Side chain replacements in a minibinder against ribosomal protein uS8

The starting design is a 63-residue minibinder, two helices joined by a loop, that lays its first helix across small ribosomal subunit protein uS8. All structures and binding outcomes here are computed, not measured.

Target sequence: MRLDPLADALTVISNASMVGKNEVTVRIASKLLGRVLKILKDEGYIGDFEFIEDGRGNAFKVKLIGRINKIGAIKPRFKVKKDEFEYWERRYLPAENVGILIVSTSKGVMTNRDAKKMGIGGVLIAYCY

Starting design: GEDSEEELEILRAELNLLAEELEDYIEYYEEHPFSPEEKEEMREYMEEIREEMAEVEAELAAQ

Modelled complex:
């Protein structure tokens, strides 16, 4: 129906993780997707990923390490103030201090933890645990 | 007030996110060989982004 490239890519990663694949290729390789993958790697949910420039939408090849229980885009992209993160953490994450929300802020794309440390709000875009 | 400044900052962050997504899609749409059906879906998504940007811009103007 409608193309939602971040949501589609995260669904592909989720499905591949659920069946125990060691690797998956996702398209379309947008700047936002790249920032999300970097956070997932830094947080230990995925291994390395590689940008593949193919002139047909480009792709990321992503190493899967069996650390994802659930991952998805957050739709709609809810706005969240600096003191409202706990509400959304309880809605999307299974327990206190387990998992991450990925937030687009005026200072960049970052985790809920980093946004709270910086004392800034933003726009929720994804979750992972 | 302080809440008002935070709301404006968040709205600007939202607008920047949408603008960046739109820019990526415009470049992608123009430079890659997609089927007519794929291009129609991409156009619909870009129009959705434009509509969301217009809503955010209106909310910013009302502040």
């Amino acid at each position: 129906m409608r193309l939602d490239p971040l949501a589609d890519a995260l669904t592909v990663i989720s499905n591949a993780s659920m069946v125990g694949k060691n690797e998956v290729t996702v398209r379309i390789a947008s700047k936002l997707l790249g920032r999300v993958l970097k956070i997932l790697k830094d947080e230990g949910y995925i291994g390395d990923f590689e940008f593949i420039e193919d002139g047909r939408g480009n792709a990321f090849k992503v190493k899967l390490i069996g650390r994802i229980n659930k991952i998805g885009a957050i739709k709609p992209r809810f706005k969240v103030k600096k003191d409202e993160f706990e509400y959304w953490e309880r809605r999307y994450l299974p327990a206190e201090n387990v998992g991450i929300l990925i937030v687009s802020t005026s200072k960049g794309v970052m985790t809920n933890r980093d946004a709270k440390k910086m004392g800034i709000g933003g726009v929720l875009i994804a979750y992972c645990y | 007030g302080e809440d008002s400044e935070e709301e404006l900052e968040i709205l600007r962050a939202e607008l920047n996110l949408l603008a960046e997504e739109l820019e990526d899609y415009i470049e992608y749409y123009e430079e890659h060989p997609f089927s007519p059906e794929e291009k129609e879906e991409m156009r619909e998504y870009m129009e959705e982004i434009r509509e969301e940007m217009a809503e955010v811009e209106a909310e910013l103007a009302a502040q």

Residues belong to the binder unless marked as the target's. Early in the first helix, Glu6, Glu7, Ile10 and Glu14 face a target loop carrying Lys79, Lys81 and Lys82. Midway, Leu17 rests against target Leu32, Arg77 and Ser104, while Glu20, Glu21 and Asp24 form salt bridges with target Arg35, Arg77 and Lys31, respectively. Tyr28 and His32 reach the target loop from Gly55 to Gly57, and Tyr45 and Glu48 on the second helix meet the target's N-terminal stretch. This design is the initial running best.

The first design changes Asp3 to Glu, Tyr28 to Met and His32 to Gly, and binding is expected to stay level with the running best. Met28 keeps the tyrosine's contacts with target Ile28 and Gly57, and position 3 hardly engages the target in either form. Gly32 gives up hydrogen bonds to the backbone of target Gly55 and Arg56, while Phe34 settles against target Gly57 and may compensate. The replacements are not kept.

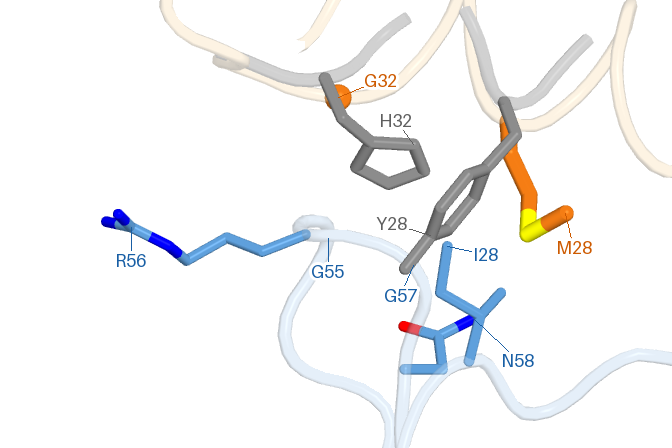
Tyr28 to Met and His32 to Gly beside target Ile28 and Gly55 to Asn58, with old side chains gray, new ones orange and target residues blue. Here and below, any dashes link polar atoms that lie close in one sampled model; the text goes by what most predictions agree on, which may be fewer bonds.

Changing Glu9 to Tyr and His32 to Glu is predicted to leave affinity about the same. Tyr9 loses the hydrogen bond to target Ser106 and only grazes it, while Glu32 still lies against target Gly55 and bonds to the backbone of target Arg56. Neither original side chain looks essential, and the starting design stays.

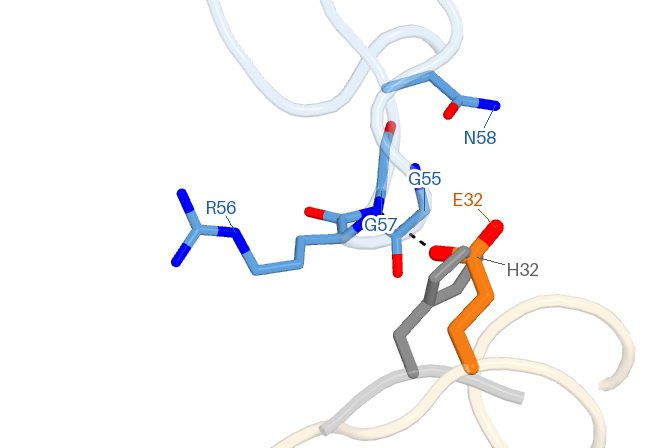
His32 to Glu beside target Gly55, Arg56 and Gly57.

With Glu7 to Arg and Glu21 to Gln in place, the modelled binder matches the running best. Arg7 lets go of target Lys81, and Gln21 turns the salt bridge with target Arg77 into a hydrogen bond. These charge pairs may be dispensable, or offset by new contacts such as Leu17 with target Val123. Neither replacement is carried forward.

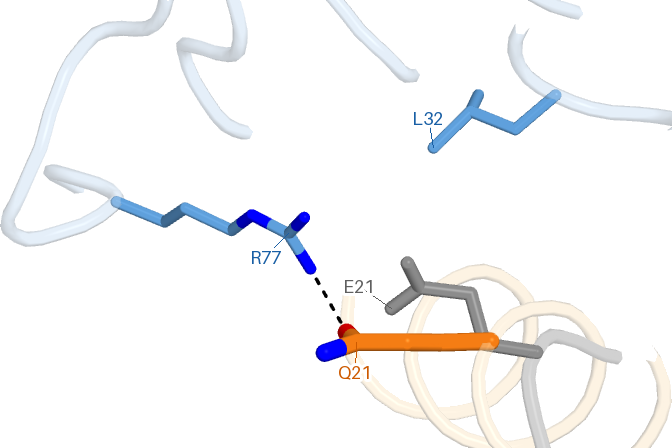
Glu21 to Gln beside target Leu32 and Arg77.

Relative to the running best, Ala13 to Gly, Tyr28 to Trp and Glu44 to Arg together are predicted to favor complex formation. Near the end of the first helix, Trp28 keeps target Ile28 and trades target Gly57 for Pro5 and Ser30. Gly13 loses most of alanine's contact with target Thr105 and Ser106, and Arg44, on the second helix, finds no lasting partner. The broader indole ring is a plausible source of the gain, though no design isolates it. All three replacements enter the running best.

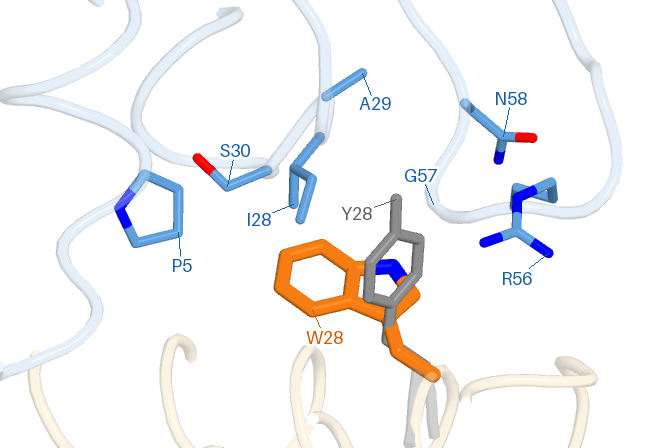
Tyr28 to Trp among target Pro5, Ile28, Ser30 and Gly57.

When introduced into this binder, Leu17 to Glu impairs predicted binding. The glutamate gains a salt bridge with target Arg77 and a hydrogen bond to target Ser104, but loses leucine's contact with target Leu32. The new polar bonds probably fail to repay the loss of hydrophobic contact and the cost of stripping water from a carboxylate. Leu17 stays.

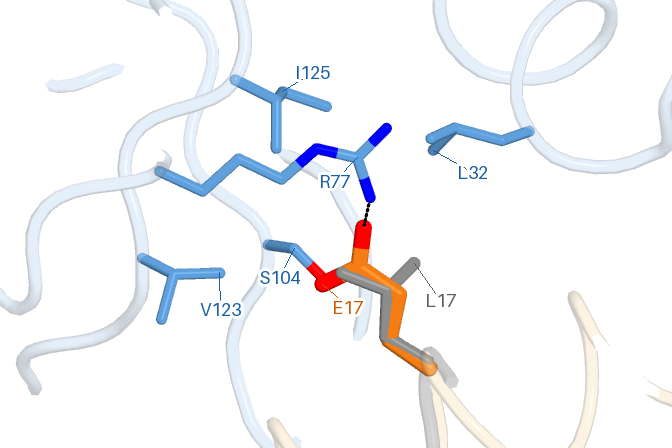
Leu17 to Glu among target Leu32, Arg77 and Ser104.

Once Glu14 to Asp, Asp24 to Phe and Tyr45 to Ile are made, binding is expected to decrease. The shorter Asp14 no longer pairs with target Lys79. Phe24 lies against target Pro5, Ile28 and Ser30, but sacrifices both the salt bridge and the backbone hydrogen bond to target Lys31. Ile45 still touches target Arg2 and adds target Leu3. The lost lysine pairings are a likely cause, and the design is dropped.

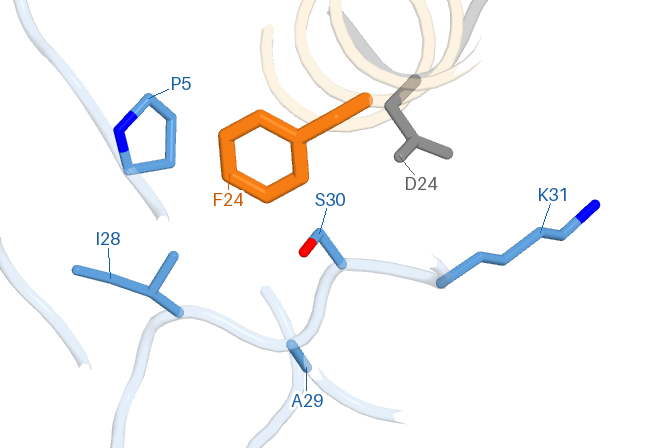
Asp24 to Phe beside target Pro5, Ile28, Ser30 and Lys31.

The combination of Leu17 to Phe and Phe34 to Leu compromises predicted affinity. Phe17 keeps leucine's partners and adds target Ser104 and Ile125, yet the salt bridges from Glu7 to target Lys81 and from Asp24 to target Lys31 disappear. In the loop, Leu34 loses a faint contact with target Arg56 and Gly57. The bulkier ring at 17 may shift the helix, although the loop replacement could share the blame. Neither is kept.

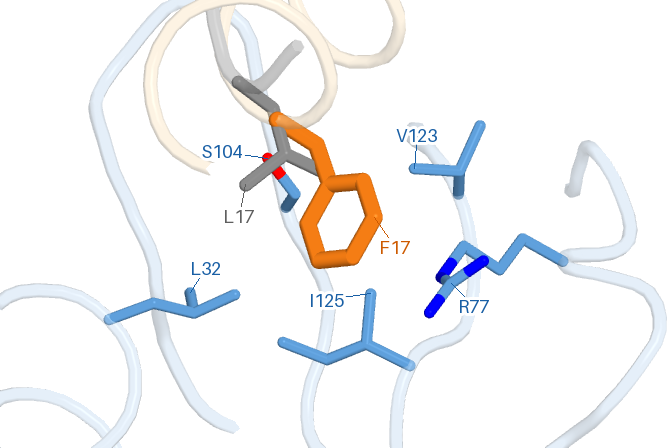
Leu17 to Phe among target Leu32, Arg77, Ser104 and Ile125.

With Glu6 to Trp and Glu21 to Gln in place, the binder is predicted to underperform the running best by a wide margin. Trp6 still touches target Lys81 but loses target Lys82, including the hydrogen bond to its backbone, and nearby Glu7, Glu9 and Ile10 also shed contacts. Gln21 again hydrogen bonds to target Arg77. Because Gln21 was tolerated earlier, albeit in another background, suspicion falls mainly on the tryptophan. The running best stands.

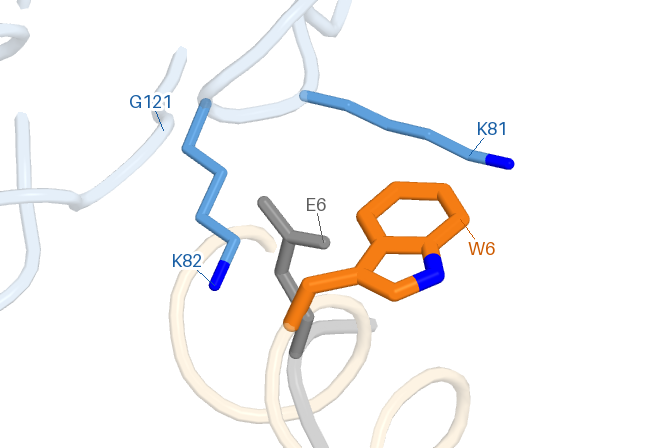
Glu6 to Trp beside target Lys81, Lys82 and Gly121.

Relative to the running best, Leu17 to Ile with Asp24 to Leu strongly disfavors the modelled complex. Ile17 keeps target Leu32 but exchanges target Arg77 for Ser104. Leu24, like phenylalanine before it, abandons target Lys31 for target Pro5, Ile28 and Ser30, and Tyr45 and Glu48 lose hold of target Arg2. This again suggests that hydrophobic contact at 24 is a poor substitute for aspartate's polar bonds, though isoleucine's different branching may also matter. Both replacements are discarded.

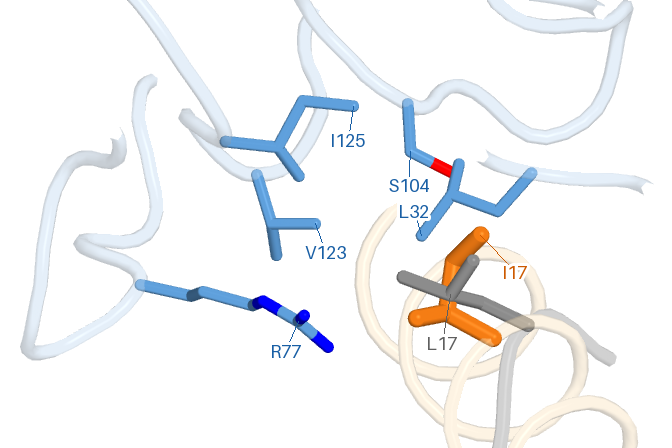
Leu17 to Ile among target Leu32, Arg77 and Ser104.

Introduced together, Ile10 to Thr, Glu20 to Met and Tyr25 to Asn weaken computed binding. The smaller Thr10 keeps target Lys79 and Gly122 but not target Lys81 and Gly121. Met20 lies along target Lys31, Leu32 and Arg35 without the former salt bridge, and Asn25 loses the tyrosine's contact with target Leu3 and Pro5. Each replacement removes something from the first helix's interface, so the loss cannot be assigned to any one. None is retained.

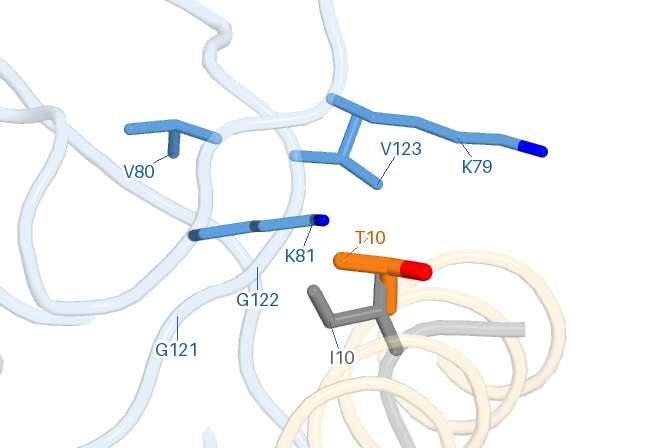
Ile10 to Thr beside target Lys79, Lys81, Gly121 and Gly122.

After changing Glu48 to Arg, binding is expected to stay level with the running best. The salt bridge from the second helix to target Arg2 goes, as does Tyr45's contact with that arginine. Tolerance of a full charge reversal suggests that this pairing contributes little. The running best keeps Glu48.

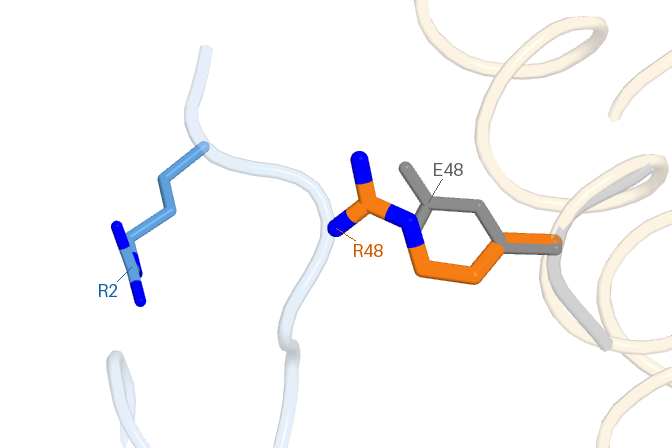
Glu48 to Arg beside target Arg2.

Combining Glu6 to Trp, Glu14 to Gly and Glu21 to Tyr severely compromises predicted affinity. The binder cannot be placed reliably, so there are no new contacts to interpret. The original glutamates engage target Lys82, Lys79 and Arg77, respectively, and removing them together plausibly undoes the charge match along the helix. The design is set aside.

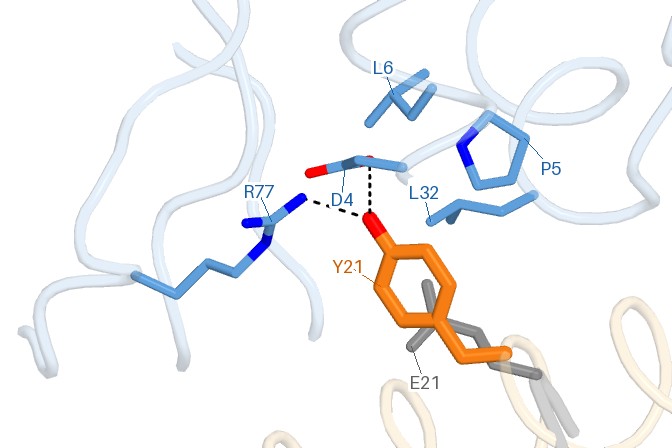
Glu21 to Tyr with target Pro5, Leu32 and Arg77.

With Glu7 to Gln in place, the binder is predicted to match the running best. The neutral amide loses the salt bridge and only brushes target Lys81. Together with the earlier arginine, this suggests that position 7 does not need an acid. With nothing gained, Glu7 stays.

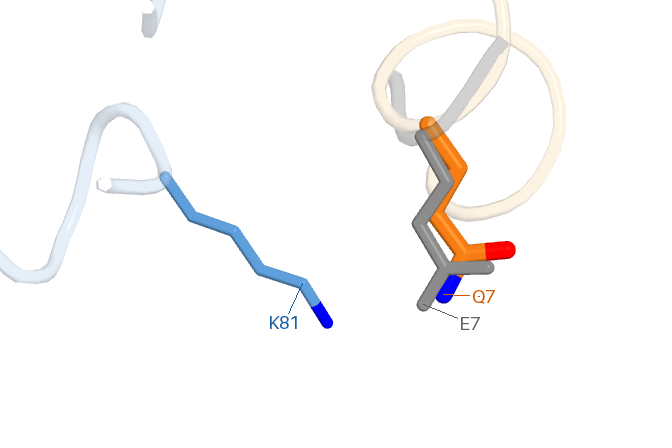
Glu7 to Gln beside target Lys81.

Relative to the running best, Glu6 to Gln, Leu17 to Thr and Glu20 to Lys are computed to disfavor complex formation heavily. No trustworthy arrangement emerges, so any explanation rests on the old contacts. Gln6 removes a charge beside target Lys81 and Lys82, Thr17 offers target Leu32 less hydrophobic surface, and Lys20 puts a positive charge where an acid paired with target Arg35. Any of these could hurt, and none is kept.

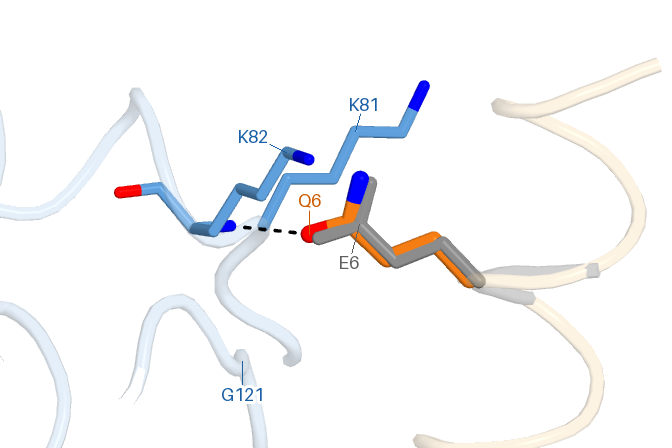
Glu6 to Gln with target Lys81, Lys82 and Gly121.

When introduced into this binder, Glu9 to Asn and Phe34 to Tyr improve predicted binding. Where phenylalanine only skimmed the target loop, Tyr34 rests against target Arg56 and hydrogen bonds to the backbone of target Gly57. Asn9 stays against target Ser106 without the earlier hydrogen bond. Elsewhere, Leu17 gains target Val123 and Glu21 loses its salt bridge with target Arg77. The added hydroxyl at 34 is an appealing explanation, but its effect cannot be separated from that of Asn9. Both join the running best.

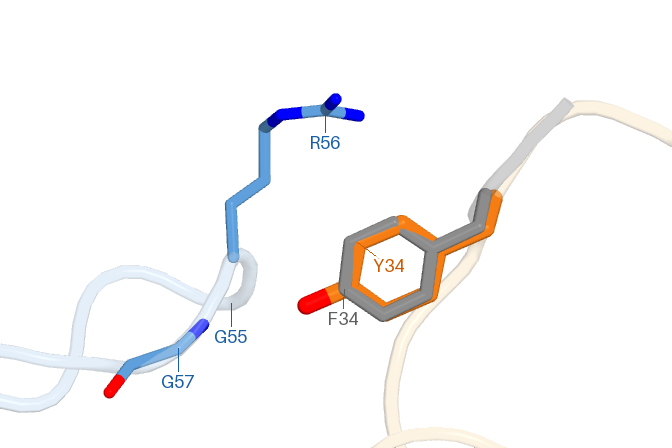
Phe34 to Tyr beside target Gly55, Arg56 and Gly57, with the old binder laid onto the new pose.

Once Glu6 to Asp is made, binding is expected to increase. Asp6 preserves the contacts with target Lys81 and Lys82, including the backbone hydrogen bond, and adds a bond to the backbone of target Gly121. Nearby, Ile10 gains target Val80, Asn9 hydrogen bonds to target Ser106, and Arg12 touches the same serine. An acid shorter by one methylene seems to seat this end of the helix more closely. The replacement is kept.

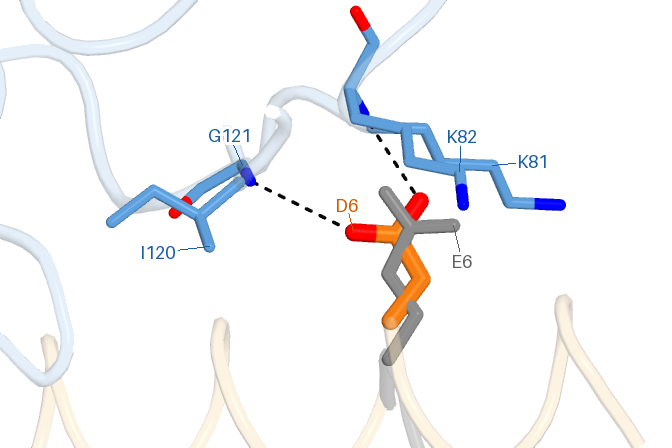
Glu6 to Asp beside target Lys81, Lys82, Ile120 and Gly121.

That design is the overall best and is predicted to bind far better than the start, with a confidently modelled interface. It carries Glu6 to Asp, Glu9 to Asn, Ala13 to Gly, Tyr28 to Trp, Phe34 to Tyr and Glu44 to Arg.

Final design: GEDSEDELNILRGELNLLAEELEDYIEWYEEHPYSPEEKEEMRRYMEEIREEMAEVEAELAAQ

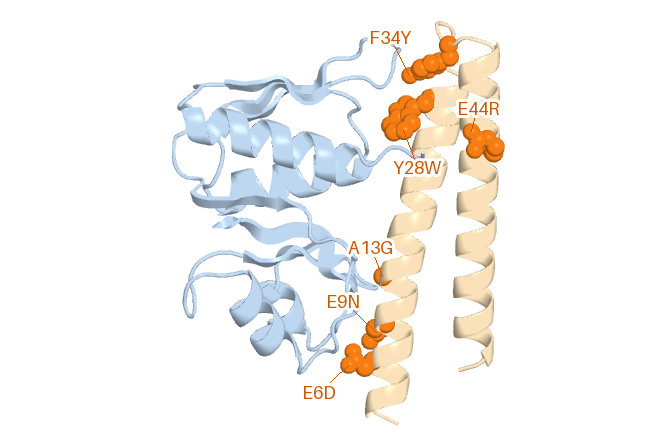
The whole final complex, with the target pale blue, the binder pale orange and side chains that differ from the start as orange spheres.

Against this target, the predictions favor an acidic helix with a few well-fitted hydrophobic side chains. The clearest preferences, each tested alone, are aspartate over glutamate at 6, bonding to the backbone of target Lys82 and Gly121, and leucine over glutamate at 17, where it ends up against target Leu32, Val123 and Ile125. Combined replacements also support isoleucine at 10, tryptophan at 28 against target Ile28 and Ser30, and acids at 14, 20 and 24 facing target Lys79, Arg35 and Lys31. Asn9 and Tyr34 are favored as a pair, although Tyr34 is not among the final model's steady contacts. Positions 7, 32 and 48 appear forgiving.

The predictions argue against tryptophan at 6, against changing the shape or polarity of Leu17, against hydrophobic residues at 24, and against removing several interface acids at once. Extra contacts alone are a poor guide, since designs that gain them while giving up the pairing with target Lys31 are consistently predicted to bind less well.